# Designing a helical minibinder for a bacterial SWIM-type domain protein

The surface we are looking at belongs to a bacterial SWIM-type domain-containing protein. It runs from an exposed loop, across a cluster of acidic side chains, to a patch of small residues on neighbouring strands. A 67-residue minibinder covers this stretch with its second helix. Nothing here is measured in a lab: every structure is predicted, and every effect is judged from those predictions.

Here is the target: MPAEFGATPWGRAWVRTIESTSTAGPNALLPRARTLARNTTTVVAAGTGHVEADVAVSGEVCRVRIDLPVWPDETQAEAARLVAKAMAEHRGMAAGDLPDMLEADFRRHAISIAVRLEEQHSGCTCRARPRPCVHILATIYALAQLVDERPALAVELRSATAKVTVAADPDWVVLSDLDPAGFYGD

And here is the starting binder: QTFEERKKEYEEKIEELREEYRKIKEKNKGDPSESDEYELRRIKRLAMRYEREFNKEYNIMKVLKKQ

Computed backbone of the complex, before any changes:
């Protein structure tokens, strides 16, 4: 059965950033973080070095911001070359999709699509300690799921030239407002 | 009432995607073109995403406002 989070190599790279344990054992917050990501976490912005999400809990919204390092110029150039080659070999593939073999090529060239947790700079409006809080963890799960559905996002997060594509993709709808008439009536 | 209208609009969109998927599958009985396989992959992923996002919207409304 495909995983709910990390169903592709692209999203799996992100899931590993919070599920890989060193010596401390599994993070006890992860089951709740997955529940929040599934049910009430909305990524409201994602692009060059930046992710924002809203996590609805107990009558309030916690706002999460994650800043990520972008690839150095040489890495960006190599990534662009690999993407162009892969897309030339897969001309019928939809915008936003990338072949899974491209992720393997990135690994062979030491191009990392996910950012290790200690290299992320994250915050949340909640008062919970220690960090990362469950809302930040939920945001990373929700991001992994978006990446599973649109692998190009994994590249765009690390690219200095990426734009906010979640809101700009006509086939990609992100919940940003709970007003039902506004959401469906455009 | 507004929620029921949104649910109907959402359900119509999902059904449009599922019907498009079915048509391509029937056209390609046992021998899909590479182009059609890419389109089936896109439609399935988009439909799954719409289903999930609508369910999430419902859950968010429940968590923020008890109705």
């Amino acid at each position: 059965m495909p995983a709910e989070f990390g169903a592709t190599p692209w999203g799996r790279a992100w899931v590993r950033t919070i599920e890989s344990t060193s010596t401390a054992g599994p993070n006890a917050l992860l089951p709740r973080a997955r529940t929040l990501a599934r049910n009430t976490t909305t990524v409201v912005a994602a692009g060059t070095g930046h992710v924002e999400a809203d996590v609805a809990v107990s009558g309030e919204v916690c706002r999460v911001r994650i800043d990520l390092p972008v690839w150095p110029d040489e890495t960006q150039a190599e990534a662009a070359r690999l993407v162009a080659k892969a897309m030339a070999e897969h001309r019928g593939m939809a915008a936003g999709d990338l072949p899974d073999m491209l992720e393997a090529d990135f690994r062979r060239h030491a191009i990392s699509i996910a950012v290790r947790l200690e290299e992320q700079h994250s915050g949340c409006t909640c008062r919970a300690r220690p960090r990362p809080c469950v809302h930040i963890l939920a945001t990373i799960y929700a991001l992994a799921q978006l990446v599973d559905e649109r692998p190009a996002l994994a590249v765009e997060l690390r690219s200095a030239t990426a734009k906010v594509t979640v809101a700009a993709d006509p086939d990609w709808v992100v919940l940003s407002d709970l007003d039902p008439a506004g959401f469906y009536g455009d | 009432q507004t929620f029921e209208e949104r649910k109907k609009e959402y359900e119509e969109k999902i059904e449009e995607l599922r019907e498009e998927y079915r048509k391509i599958k029937e056209k390609n009985k046992g021998d899909p073109s590479e182009s059609d396989e890419y389109e089936l992959r896109r439609i399935k992923r988009l439909a799954m995403r719409y289903e999930r996002e609508f369910n999430k919207e419902y859950n968010i409304m429940k968590v923020l406002k008890k109705q």

Each mutant is built on, and compared with, the parent sequence, meaning the best design so far. Replacements always refer to the binder.

Mutant 1 combines E53D and L64Y, both on helix 2. E53 only grazes target L175, while L64 nestles against target A56, G59, E60 and V61. Applied to the parent, the pair is predicted to disfavor binding, and we drop it. D53 makes no lasting contact, Y64 keeps only V61, and binder I60 loses target A56. Tyrosine may be too bulky for this patch, though the two replacements are not separated.

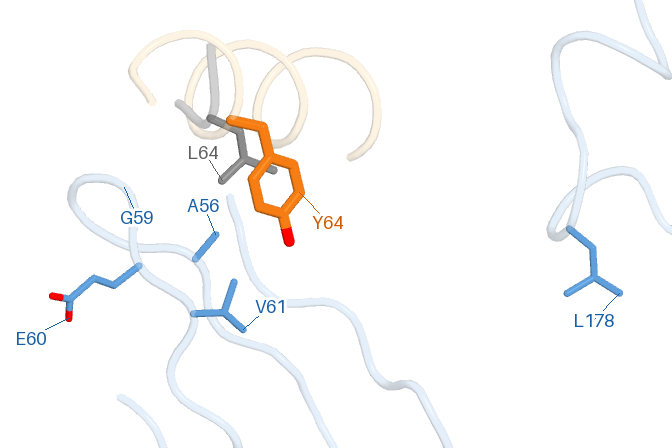
L64Y beside target A56, G59, E60 and V61, with the old side chain gray, the new one orange and target residues blue. Here and below, any dashes link polar atoms that lie close in one sampled model; the text follows the consensus of the predictions, so the two can differ.

Mutant 2 carries R42I and L46M. On helix 2, R42 rests on target A94 and forms a salt bridge with D171, which L46 also touches. The change is predicted to help binding, giving us a new parent. The binder shifts: I42 keeps A94, M46 reaches target W172, and binder Y38 hydrogen-bonds to D97 and the A94 backbone. Flexible methionine suits an aromatic ring, and these gains may outweigh the salt bridges lost at binder positions 41 and 42.

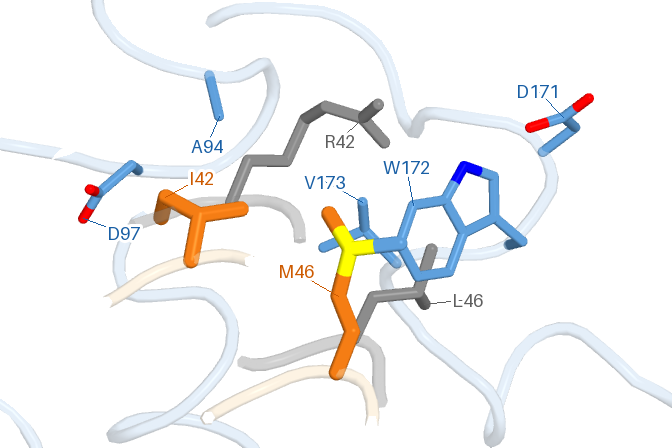
R42I and L46M with target A94, D171 and W172.

Mutant 3 pairs K56E with I60N, farther along helix 2. K56 hydrogen-bonds to the backbone of target A37 and T41, and I60 lies against target T40 and A56. With these in place, the binder is predicted to fall far below the parent, with no reliable placement on the target. Glutamate cannot donate hydrogen bonds to backbone carbonyls, and asparagine makes a hydrophobic contact polar; either could be responsible.

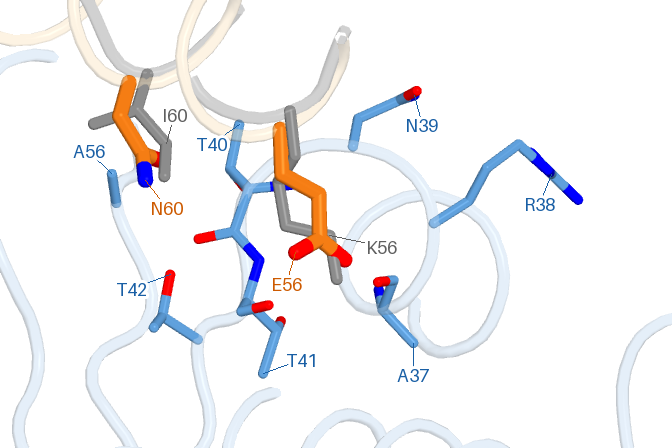
K56E and I60N overlaid on the parent pose, near target A37, T40, T41 and A56.

Mutant 4 makes R49K and Y50F. R49 forms a salt bridge with target E149, and Y50 leans on target W172 and L175. The pair comes out binding-neutral in the prediction, so the parent stays. In a shifted pose, K49 still touches E149 without the salt bridge, and F50 loses steady contact. Those particular interactions appear dispensable, at least with such conservative replacements.

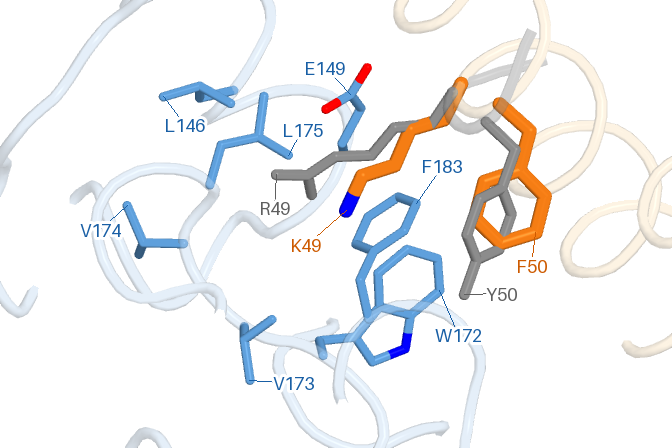
R49K and Y50F with target E149, W172 and L175.

Mutant 5 brings K56P and E57S. K56 holds the target backbone as before, and E57 lies against target F183 and Y184. The change is expected to hurt binding badly, and we discard it. No dependable complex emerges. Proline removes lysine's amine and probably distorts the helix, while serine shortens the reach toward the aromatic rings.

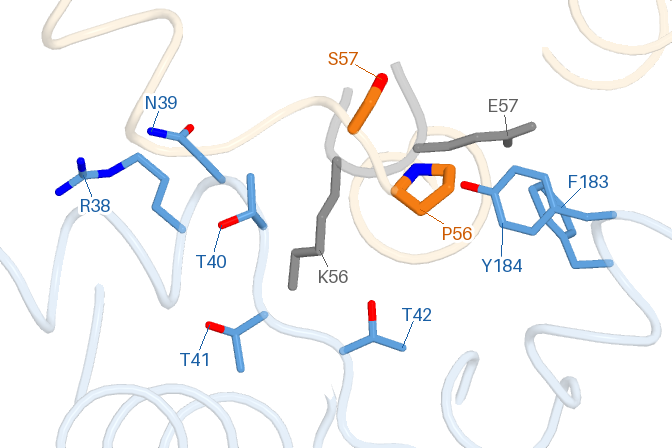
K56P and E57S overlaid on the parent pose, near target T41, F183 and Y184.

Mutant 6 combines R45Y with Y50F. R45 forms a salt bridge with target D97 and touches E149, while Y50 meets W172 and L175. In the prediction, this binder underperforms the parent by a wide margin and finds no convincing position. Since Y50F is tolerated in mutant 4, suspicion falls on R45Y, which removes a positive charge between acidic target residues.

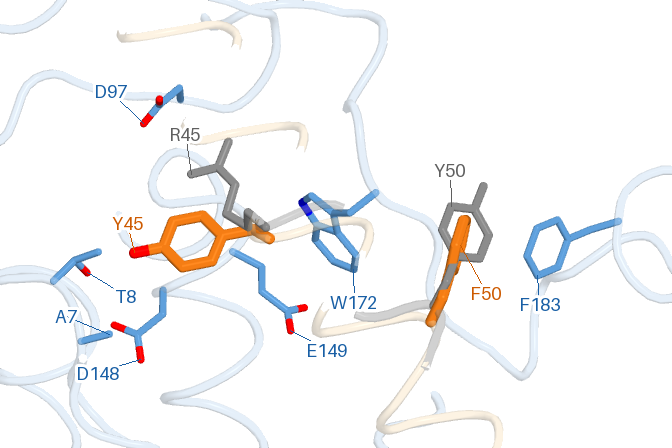
R45Y and Y50F with target D97, E149 and W172.

Mutant 7 tries I42H and F54I, both on helix 2. I42 sits on target A94, and F54 has no persistent target partner. Together they are predicted to favor binding, and both go forward. H42 keeps A94, and I54 stays out of the interface. As the binder shifts, Y38 trades its hydrogen bonds for contact with target H90 and G92, and binder R41 regains its salt bridge with D97. The benefit may come from this reseating.

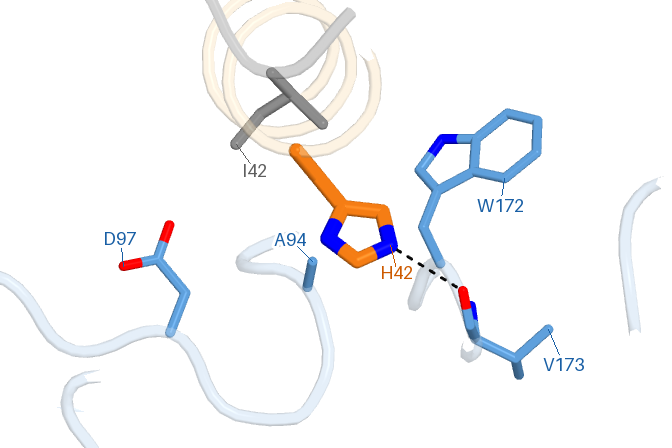
I42H with target A94, D97 and W172.

Mutant 8 has L17T and E34Q. L17, on helix 1, is clear of the target, and E34, on helix 2, just brushes target H90. The change is computed to hurt binding, so we leave it behind. Both positions keep their roles, while binder R41 gains a salt bridge with target D100 and R45 loses E149. The contacts offer no clear explanation, although threonine is a poorer helix former than leucine.

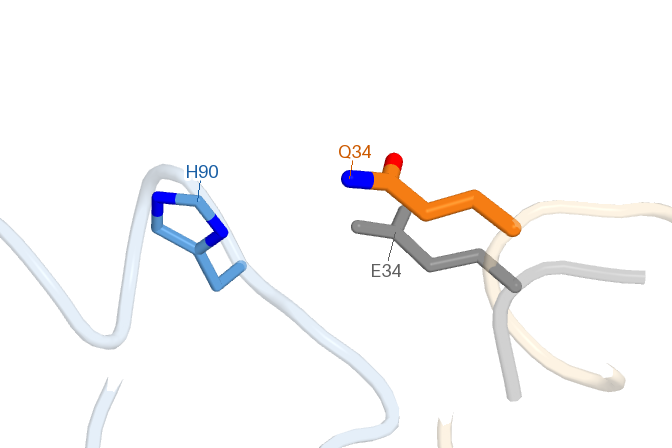
E34Q beside target H90.

Mutant 9 introduces R49M and N59F. R49 pairs with target E149, and N59 hydrogen-bonds to target N39. With both in place, the binder is predicted to trail the parent severely, and its placement becomes uncertain. Unlike the earlier lysine, methionine gives up the charge at 49, and phenylalanine cannot supply asparagine's hydrogen bond. Either loss could matter.

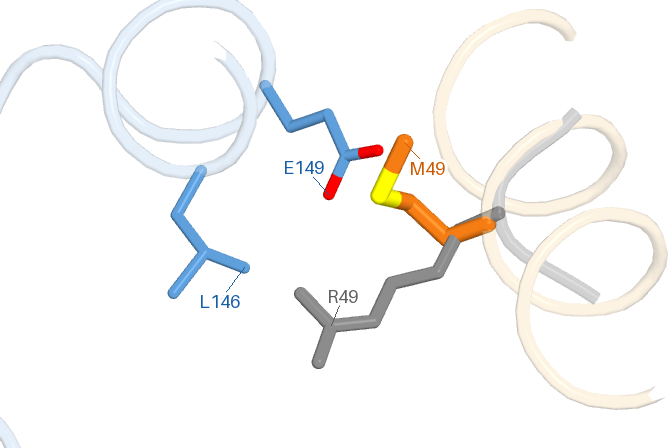
R49M overlaid on the parent pose, near target L146 and E149.

Mutant 10 joins R41P to K56A. R41 forms a salt bridge with target D97, and K56 hydrogen-bonds to the backbone of target T41. The pair strongly disfavors predicted binding and is dropped. The binder has no trustworthy docking position, plausibly because it loses widely spaced polar anchors and gains a proline inside its binding helix.

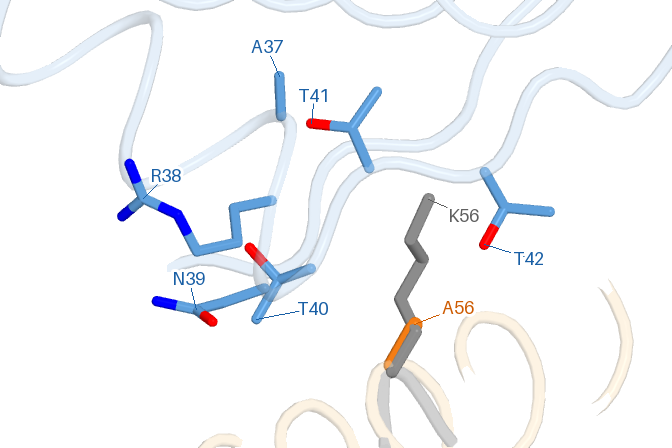
K56A overlaid on the parent pose, near target A37, R38 and T41.

Mutant 11 makes K13E, E34Q, R41V and V63K. K13, on helix 1, has no regular target contact; E34 skims target H90, R41 pairs with D97, and V63 rests on A56 and V57. This set is predicted to hurt binding greatly, leaving no well-defined complex. Losing the charge at 41 and putting one on the hydrophobic patch at 63 are both plausible causes.

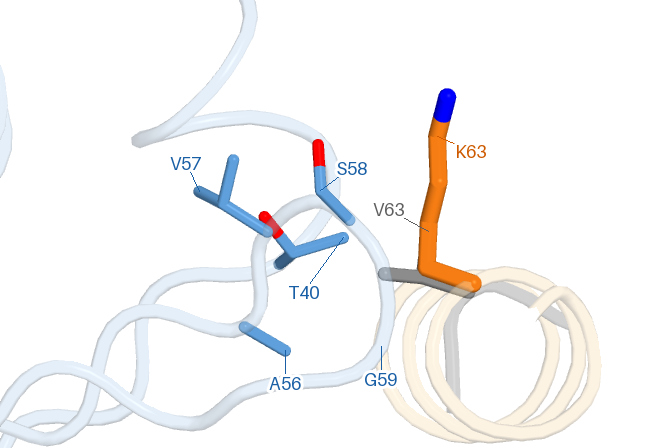
V63K overlaid on the parent pose, near target A56, V57 and G59.

Mutant 12 pairs E9I on helix 1 with E39Q on helix 2. Neither glutamate touches the target consistently. With these replacements, the binder is predicted to outperform the parent and takes its place. I9 remains off the interface, and Q39 lightly touches target G92 and A94. That hardly explains the gain, but shedding negative charge may help against an acidic surface.

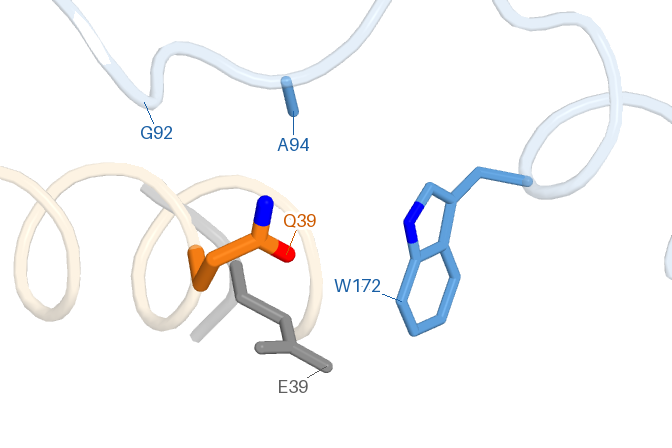
E39Q with target G92, A94 and W172.

Mutant 13 applies Q39E and M46L, restoring two starting residues. Q39 grazes target G92 and A94, and M46 lies against W172. The pair is predicted to disfavor binding, so we keep the parent. Neither restored residue holds a contact, and in the shifted pose binder Y38 and K56 lose hydrogen bonds to target H90 and A37. This fits the earlier gains with glutamine and methionine, without telling us which matters more.

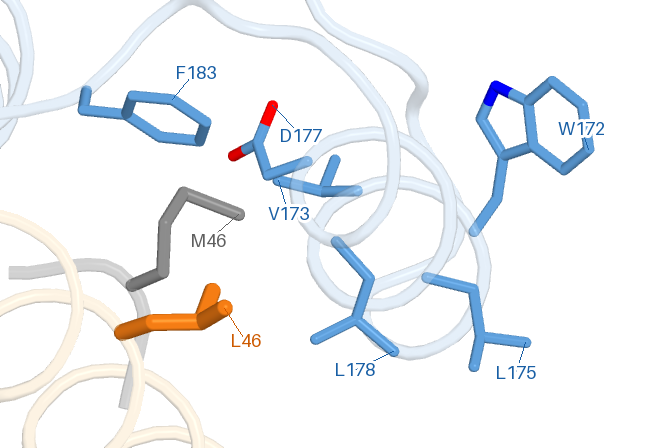
M46L with target W172, V173 and L175.

Mutant 14 carries Y38F and R45D. Y38 hydrogen-bonds to target H90 and covers G92 and M93, while R45 pairs with D97 and touches E149. The change hurts predicted binding sharply and is rejected. The binder moves, F38 only skims G92 and M93, and D45 disengages. Aspartate is probably repelled by the target's acids, and phenylalanine lacks the hydroxyl that reaches H90.

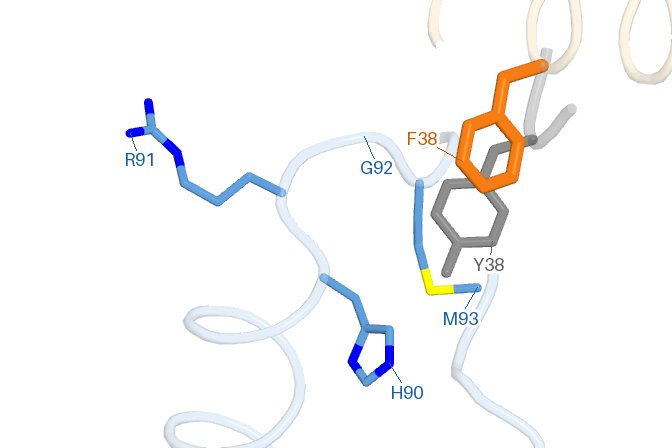
Y38F with target H90, G92 and M93.

Mutant 15 combines E20K, P32L, S35P and E53L. E20 on helix 1, P32 in the loop and E53 on helix 2 make no stable target contact; S35, early in helix 2, brushes target R91 and G92. With all four, the binder is predicted to outperform the parent, and we keep them. K20 and L32 stay clear, P35 retains the light contact, and L53 just reaches target L178. Binder N55 gains hydrogen bonds to target N39 and the R38 backbone, while N59 loses its own to N39. Those new bonds or the less negative charge may help, but no single replacement can claim the credit.

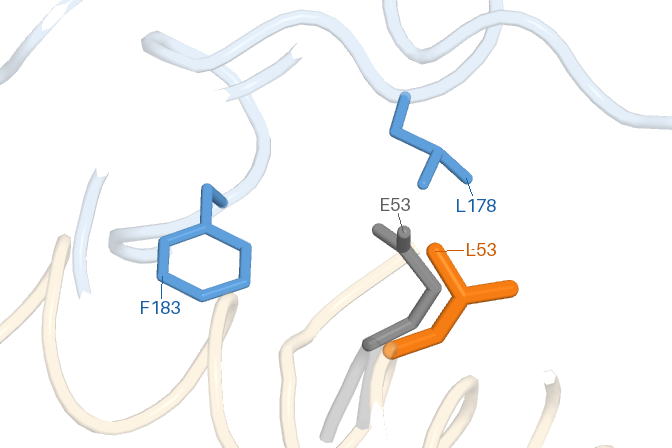
E53L with target L178 and F183.

Mutant 15 is our best design overall, predicted to bind far better than the start, with a confidently modelled interface. It carries E9I, E20K, P32L, S35P, E39Q, R42H, L46M, E53L and F54I.

Here is its sequence: QTFEERKKIYEEKIEELREKYRKIKEKNKGDLSEPDEYQLRHIKRMAMRYERLINKEYNIMKVLKKQ

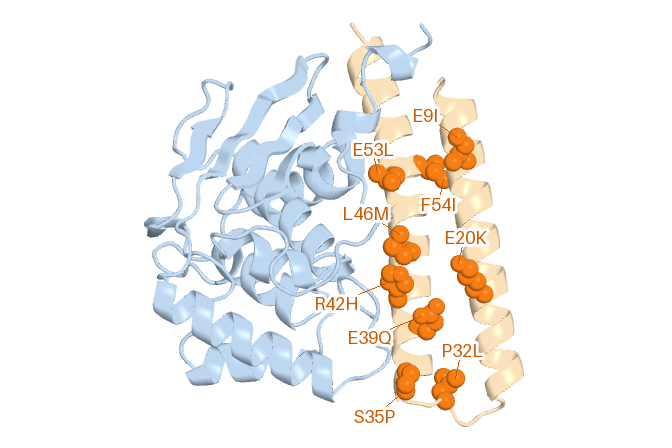
The final complex, with the target pale blue, the binder pale orange and side chains that differ from the start as orange spheres.

So what does this target want? With the caution that replacements always come in groups, the predictions favor a continuous helix presenting positive side chains to the acidic centre: binder R41 and R45 toward target D97, and R49 and R52 toward E149, with lysine tolerated at 49. At one end, they favor tyrosine at 38 against target H90, G92 and M93, and histidine at 42 over A94. Nearby, the favored designs have neutral glutamine at 39 and methionine at 46, beside target D171 and W172.

At the other end, they favor hydrogen-bond donors, with binder K56 addressing the backbone of target A37 and T41, and N55 and N59 beside target N39. Aliphatic I60, V63 and L64 then cover the patch around target A56. The predictions lean against removing or reversing the charges at 41, 45, 49 and 56, placing proline within the binding stretch of the helix, and putting polar or bulky aromatic side chains on that aliphatic tip.